Side-chain replacements in a minibinder against a putative NAD kinase

The starting design was a 71-residue minibinder, largely helical but ending in a short strand, modelled against a putative polyphosphate/ATP-dependent NAD kinase from Alphaproteobacteria. Nothing was measured in the laboratory; all structures and outcomes came from computational prediction.

Target sequence: MQVAGERAAKALIRLTASLPQVNVLTVAGAMGEQVARLAGIEPKVLHLSNTGLSTSADTRSAVGSMVTEGVDLILFAGGDGTARDILSESGRKVPILGIPAGVKMHSAVFGTTPANAGHLAALFLSGSASAQVRDAEVMDLDEDAFRAGSISAQLYGHAPSPFERRLAQNA

Starting binder: MTLEEKKAAAENLREMSRIPIERNAGMIHEEVLDLFRKLDADEEVPDEEFERAMERLRQLRREKAQVAFLA

Predicted starting complex, target first:
């Protein structure tokens, strides 16, 4: 939860500065609560009963609970792989928005910077006309091409994601 | 704004706000209900009345917004 946690906290700080009454739901411990509290937020905390099997399994379990809670947006820190895991569990039920991790992201679900992701989340959650949902590509490394010695991105699906021309990555 | 533009904007915001409104039953302002009744009936809505109702719906959304955060 070191440098990546600090980037995610910047997004959350910008979000709550713009929308101070937002209700934040997250996962106990390292999967969200620690970062939320670092950002000065008092979150509602989910306690997952079956954590620790794998990062992917933990992510999908968390997303399932978040969808059941009826949240308006899933804001996540992570890369293309995390976006894939979130999409696989949420489907198209809840819009998603990624906080960029400082490496190249292929998916179109990310803000351009952590602060911009937070700002875009606030615009969307407040109902601003400038932050409309689009059908954004979820891309990740092509495992077969990588195993064969090349680097290629593959389309894994599309997710509903808030978009504003200056705040979100282009597809 | 034309009537069709008002219908599109109102329906989009209504859809984005349905979850917060349902979680807070009884918090729907009369002006919002009146707006949708008029739009459904193809009645003209003055721009000032439209904007006031839209702002009340945005306020409800802001008051009840819930974001899930995953680190």
């Amino acid at each position: 939860m070191q440098v990546a946690g600090e980037r995610a906290a910047k997004a959350l700080i910008r979000l709550t500065a713009s929308l101070p009454q937002v209700n934040v739901l997250t996962v106990a411990g390292a999967m969200g609560e620690q970062v939320a509290r670092l950002a000065g937020i008092e979150p509602k905390v989910l306690h997952l009963s079956n954590t620790g099997l794998s990062t992917s399994a933990d992510t999908r379990s968390a997303v399932g609970s978040m969808v059941t809670e009826g949240v308006d947006l899933i804001l996540f820190a992570g890369g293309d792989g995390t976006a894939r895991d979130i999409l696989s569990e949420s489907g198209r039920k809840v819009p998603i928005l990624g906080i960029p991790a400082g490496v190249k992201m292929h998916s179109a679900v990310f803000g351009t910077t952590p602060a911009n992701a937070g700002h875009l989340a606030a615009l969307f959650l407040s109902g601003s006309a400038s932050a409309q949902v689009r059908d954004a590509e979820v891309m990740d490394l092509d495992e077969d091409a990588f195993r064969a010695g090349s680097i290629s991105a593959q389309l894994y699906g599309h997710a509903p994601s808030p978009f504003e021309r200056r705040l979100a990555q282009n597809a | 704004m034309t009537l069709e533009e008002k219908k599109a904007a109102a329906e989009n915001l209504r859809e984005m706000s349905r979850i917060p409104i349902e979680r807070n039953a009884g918090m729907i302002h009369e002006e919002v209900l009146d707006l949708f009744r008029k739009l459904d009936a193809d009645e003209e809505v003055p721009d000032e009345e439209f904007e006031r109702a839209m702002e009340r719906l945005r306020q409800l959304r802001r008051e009840k917004a819930q974001v899930a955060f995953l680190a």

The binder's strand, Q66 to L70, lay between two target strands, forming backbone hydrogen bonds with N23 and L25 on one side and D72, L73, L75 and A77 on the other. Its side chains met mostly nonpolar surface. The binder's first and third helices rested against target F124 to G127. Each candidate was made from the running best and compared with it.

The A68->G form of the binder was predicted to grip the target just as tightly as the starting design, which was retained. The alanine methyl group, midway along the strand, had touched target M66, V71 and I74. Glycine lost these contacts but kept the backbone bonds to target L73 and L75, suggesting that the pairing mattered more than the methyl.

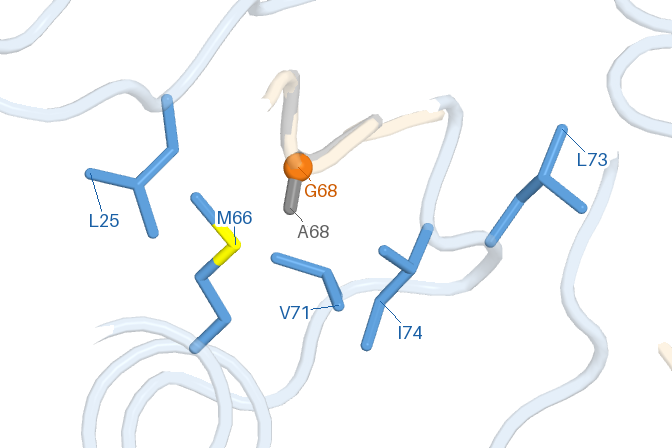
A68->G near target M66, V71 and I74, with the old side chain gray, the new one orange and target residues blue. Each close-up shows one of several predicted models, with close polar atoms joined by dashes; only those that persist from model to model count as bonds in the text.

The variant with A65->L and L70->Y was expected to bind more weakly than the running best and was dropped. Binder position 65, just before the strand, kept its contacts. Tyrosine at 70 left target M31 and I86, reached V27 and A62, and hydrogen-bonded to T59. A large polar ring may have suited this mostly nonpolar pocket poorly, although the two replacements were not separated.

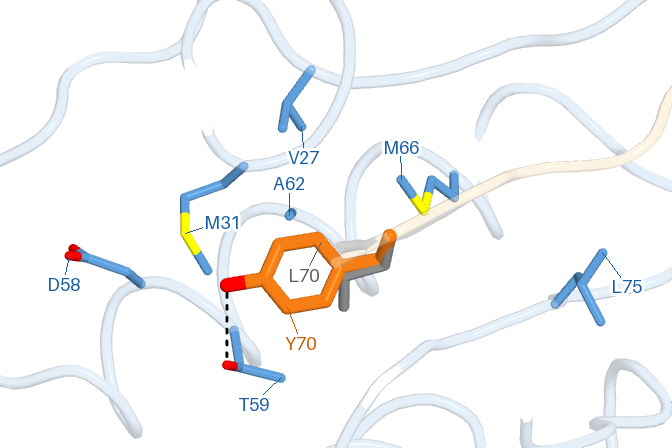
L70->Y near target V27, M31, T59, A62 and M66.

With L70->M, predicted binding came out about equal to the running best, so leucine stayed. The flexible methionine preserved the contacts with target M31, M66 and I86 and added T59 and V63, but filling more of the pocket brought no evident benefit.

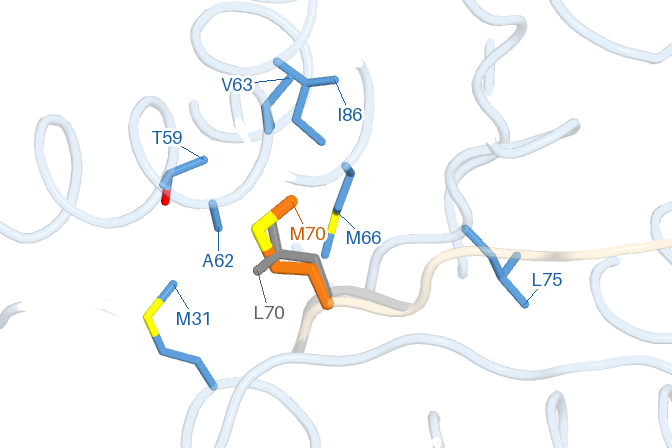
L70->M near target M31, T59, V63, M66 and I86.

The computed affinity conferred by Q59->E, K64->H and Q66->R exceeded that of the running best, and all three were carried forward. On the third helix, position 59 had no stable target contact and 64 only a marginal one, before or after. At the start of the strand, arginine kept glutamine's contacts and added a hydrogen bond to the backbone of target G70, despite approaching the like-charged target K44. Binder R18 also reached target V71 and D72. No single replacement could be credited.

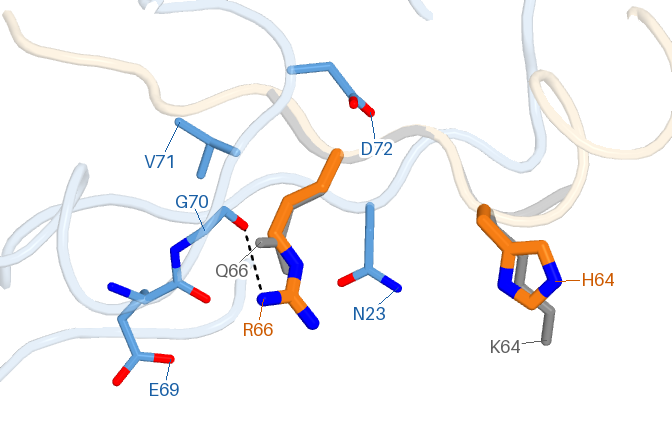
Q66->R and K64->H near target N23, E69, G70, V71 and D72.

The R61->Y form was predicted to grip the target less tightly and was set aside. From the third helix, arginine had lain against target L125 and hydrogen-bonded to the backbone of F124 and L125, at the end of a target helix. Tyrosine only grazed target L125 to G127, perhaps because its rigid ring could not follow this surface as a flexible chain could.

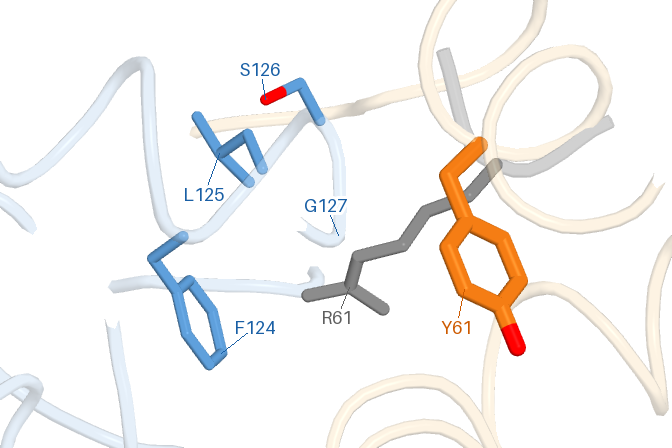
R61->Y near target F124, L125, S126 and G127.

The F69->L variant was expected to bind far more strongly and became the running best. On the strand, phenylalanine had contacted target A8, L12, T26, G32 and V35. Leucine touched only L12 and V35 while keeping the hydrogen bonds to target L25 and T26. The binder's first helix also found new partners, with I19 meeting target V94, P20 meeting D72, and R18 trading a salt bridge with D72 for a bond to the K93 backbone. The ring may have crowded its pocket, with leucine letting the whole binder settle better.

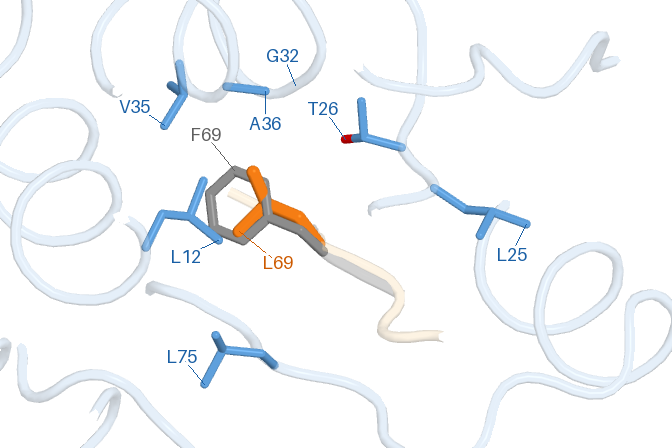
F69->L near target L12, T26, G32 and V35.

With R62->E, R66->K and A68->G, modelled binding came out about equal to the running best, and none was kept. Glutamate on the third helix still touched target L19 and S126 and gained a backbone hydrogen bond to Q21. Lysine at 66 held the backbone of target E69 but lost arginine's salt bridge to that residue. Glycine again gave up the methyl contacts without disturbing strand pairing.

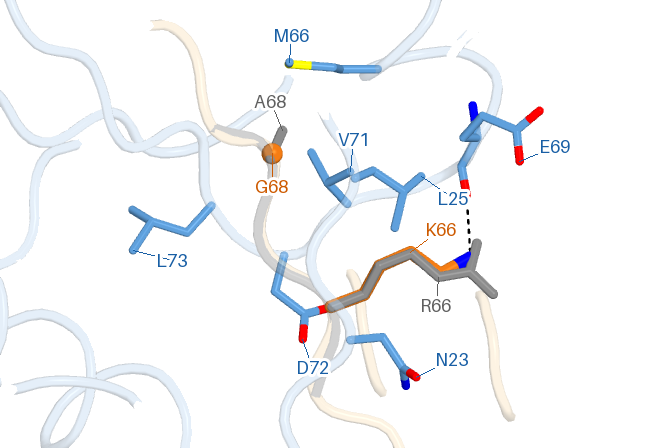
R66->K and A68->G near target L25, M66, E69, V71 and D72.

The predicted affinity conferred by A53->G and R61->M exceeded that of the running best, and both were adopted. Position 53, on the third helix, had no lasting target contact in either form. Methionine at 61 gave up the hydrogen bond to target F124 and lay along S126 and G127, so that bond appeared dispensable. A flexible, uncharged chain may have suited this surface, though its effect was not isolated from that of the glycine.

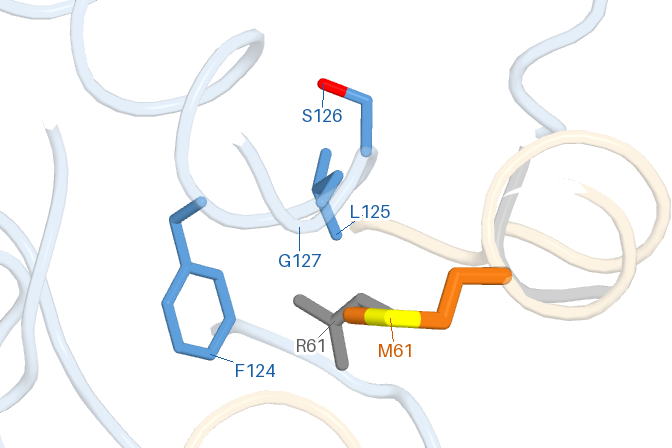
R61->M near target F124, L125, S126 and G127.

The I19->L form was computed to grip the target just as tightly and was not taken up. On the first helix, leucine kept isoleucine's contacts with target D72 and V94 but lost V71. Either branched, nonpolar side chain seemed adequate.

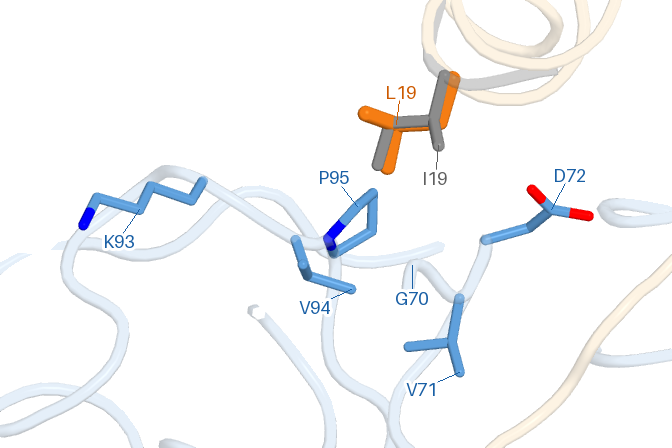
I19->L near target V71, D72 and V94.

The variant with M16->F, R23->K and L69->I was expected to bind far more weakly and was discarded. On the first helix, position 16 moved from target F124, G127 and A131 to P95, V133 and P160. Binder R23 had formed a salt bridge with target D72 and a hydrogen bond to the G70 backbone, whereas lysine, despite its like charge, held no stable contact. Isoleucine at 69 lost target V35 and gained A8, T26 and L75. The first helix appeared to have shifted, but the cause could not be assigned to one replacement.

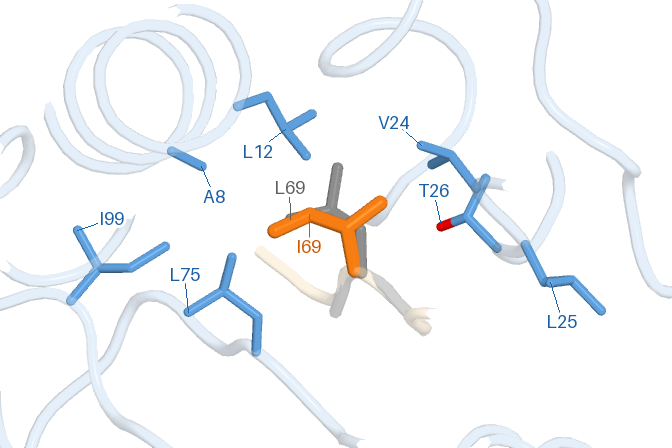
L69->I near target A8, L12, T26 and L75.

With P20->A, predicted binding came out about equal to the running best, which stood. Proline in the first helix had rested against target D72. Alanine, which has the free backbone amide that proline lacks, made a backbone hydrogen bond to that residue instead, apparently an even exchange.

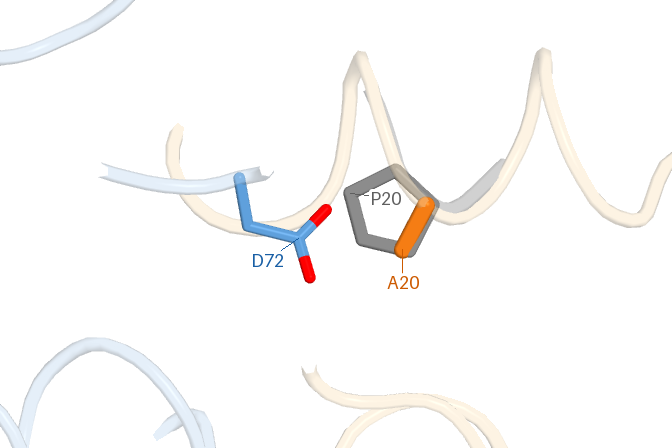
P20->A beside target D72.

The modelled affinity conferred by P20->R, H64->N and V67->S matched that of the running best, and the set was not retained. Arginine at 20 formed a salt bridge with target D72 and a hydrogen bond to the L125 backbone, while position 64 stayed peripheral. Serine at 67 kept the strand pairing but lost valine's nonpolar contacts with target L15, V22, V24 and L73. Gains and losses may have cancelled, so serine alone was not shown to be harmless.

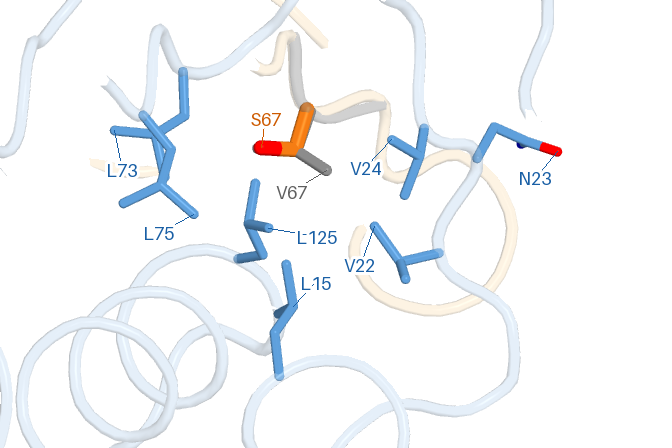
V67->S near target L15, V22, V24 and L73.

The form with R23->I and R62->A was predicted to grip the target far less tightly and was rejected. Isoleucine could make neither of arginine's polar interactions with target G70 and D72, and nearby binder I19 and P20 also lost contacts. Alanine at 62 kept target S126 but no longer reached L19. The two effects were not separated.

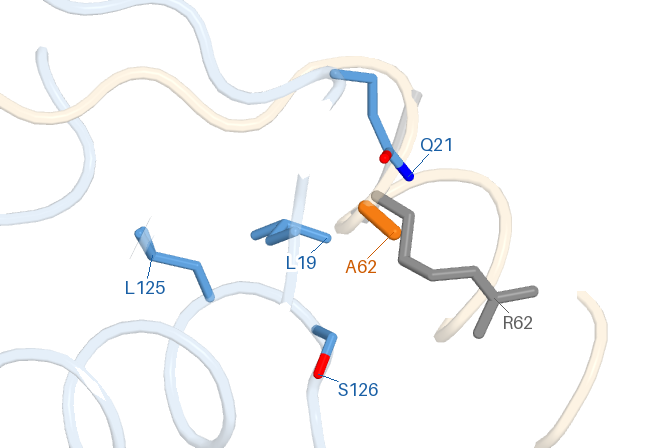
R62->A near target L19 and S126.

The R23->E variant was expected to bind far more weakly, leaving the running best unchanged. Glutamate made no stable target contact, and again binder I19 lost target D72 and V94 while P20 lost D72. An acid would be repelled by D72, but lysine and isoleucine had also failed to engage. Arginine's long reach and multiple hydrogen-bond donors therefore probably anchored the first helix in a way that charge alone did not.

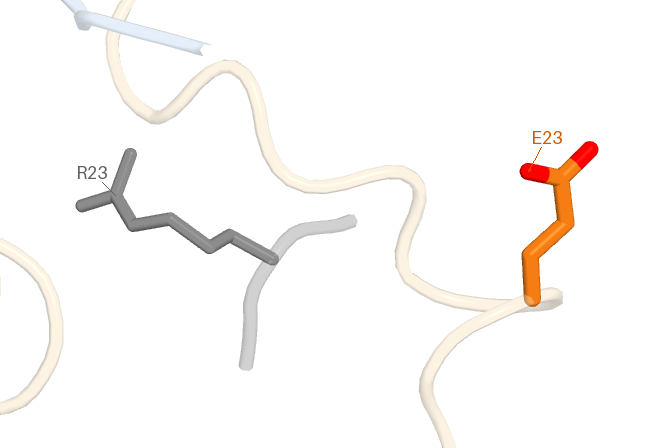
R23->E, with the old binder laid onto the new pose and no target residue close enough to be drawn.

With E15->D, R66->V and L70->A, computed binding came out about equal to the running best, and none was adopted. Position 15, on the first helix, only brushed target V133 in either form. Valine at 66 lost target L25 and the bond to E69, and alanine at 70 lost target F76 and I86. Both kept their backbone bonds, which may explain why smaller side chains were tolerated.

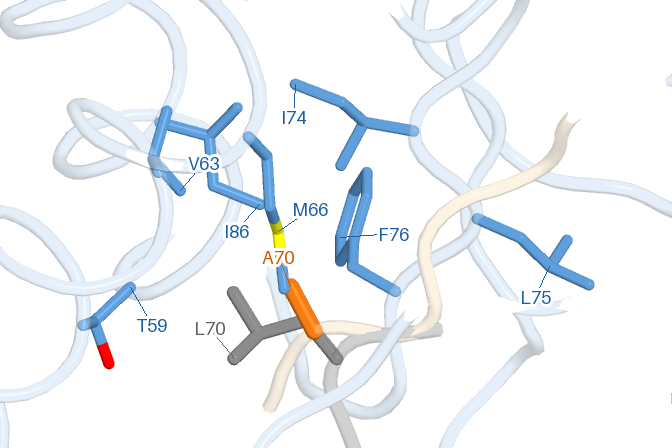
L70->A near target M66, F76 and I86.

The best design overall carried A53->G, Q59->E, R61->M, K64->H, Q66->R and F69->L. It had a confidently modelled interface and was predicted to bind far more strongly than the starting design.

Final binder: MTLEEKKAAAENLREMSRIPIERNAGMIHEEVLDLFRKLDADEEVPDEEFERGMERLRELMREHARVALLA

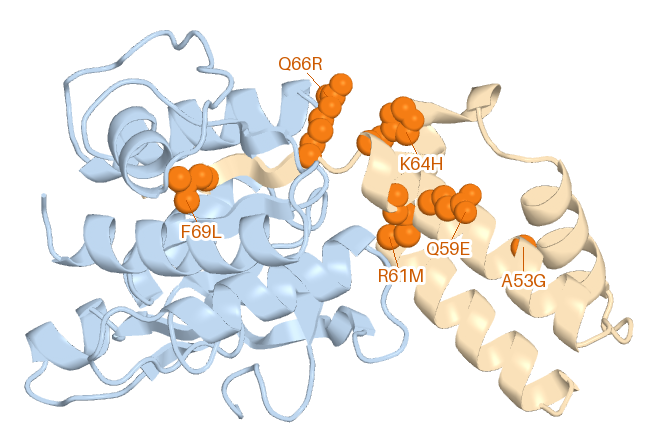
The final complex, with the target pale blue, the binder pale orange and side chains that differ from the start as orange spheres.

For this target, the predictions favored a binder strand at positions 66 to 70, paired through its backbone with both neighboring target strands. Two side chains stood out: leucine rather than phenylalanine at 69, against target L12 and V35, and arginine at 23, reaching target G70 and D72. The best design also placed nonpolar residues at 16, near target F124, and at 19, near V94, with flexible methionine at 61 along target S126 and G127. Positions 20, 66, 68 and 70 accepted several side chains, and extra contacts did not by themselves improve predicted binding. The predictions argued against replacing R23, against aromatic rings at 61 and 69 and, less certainly, against tyrosine at 70.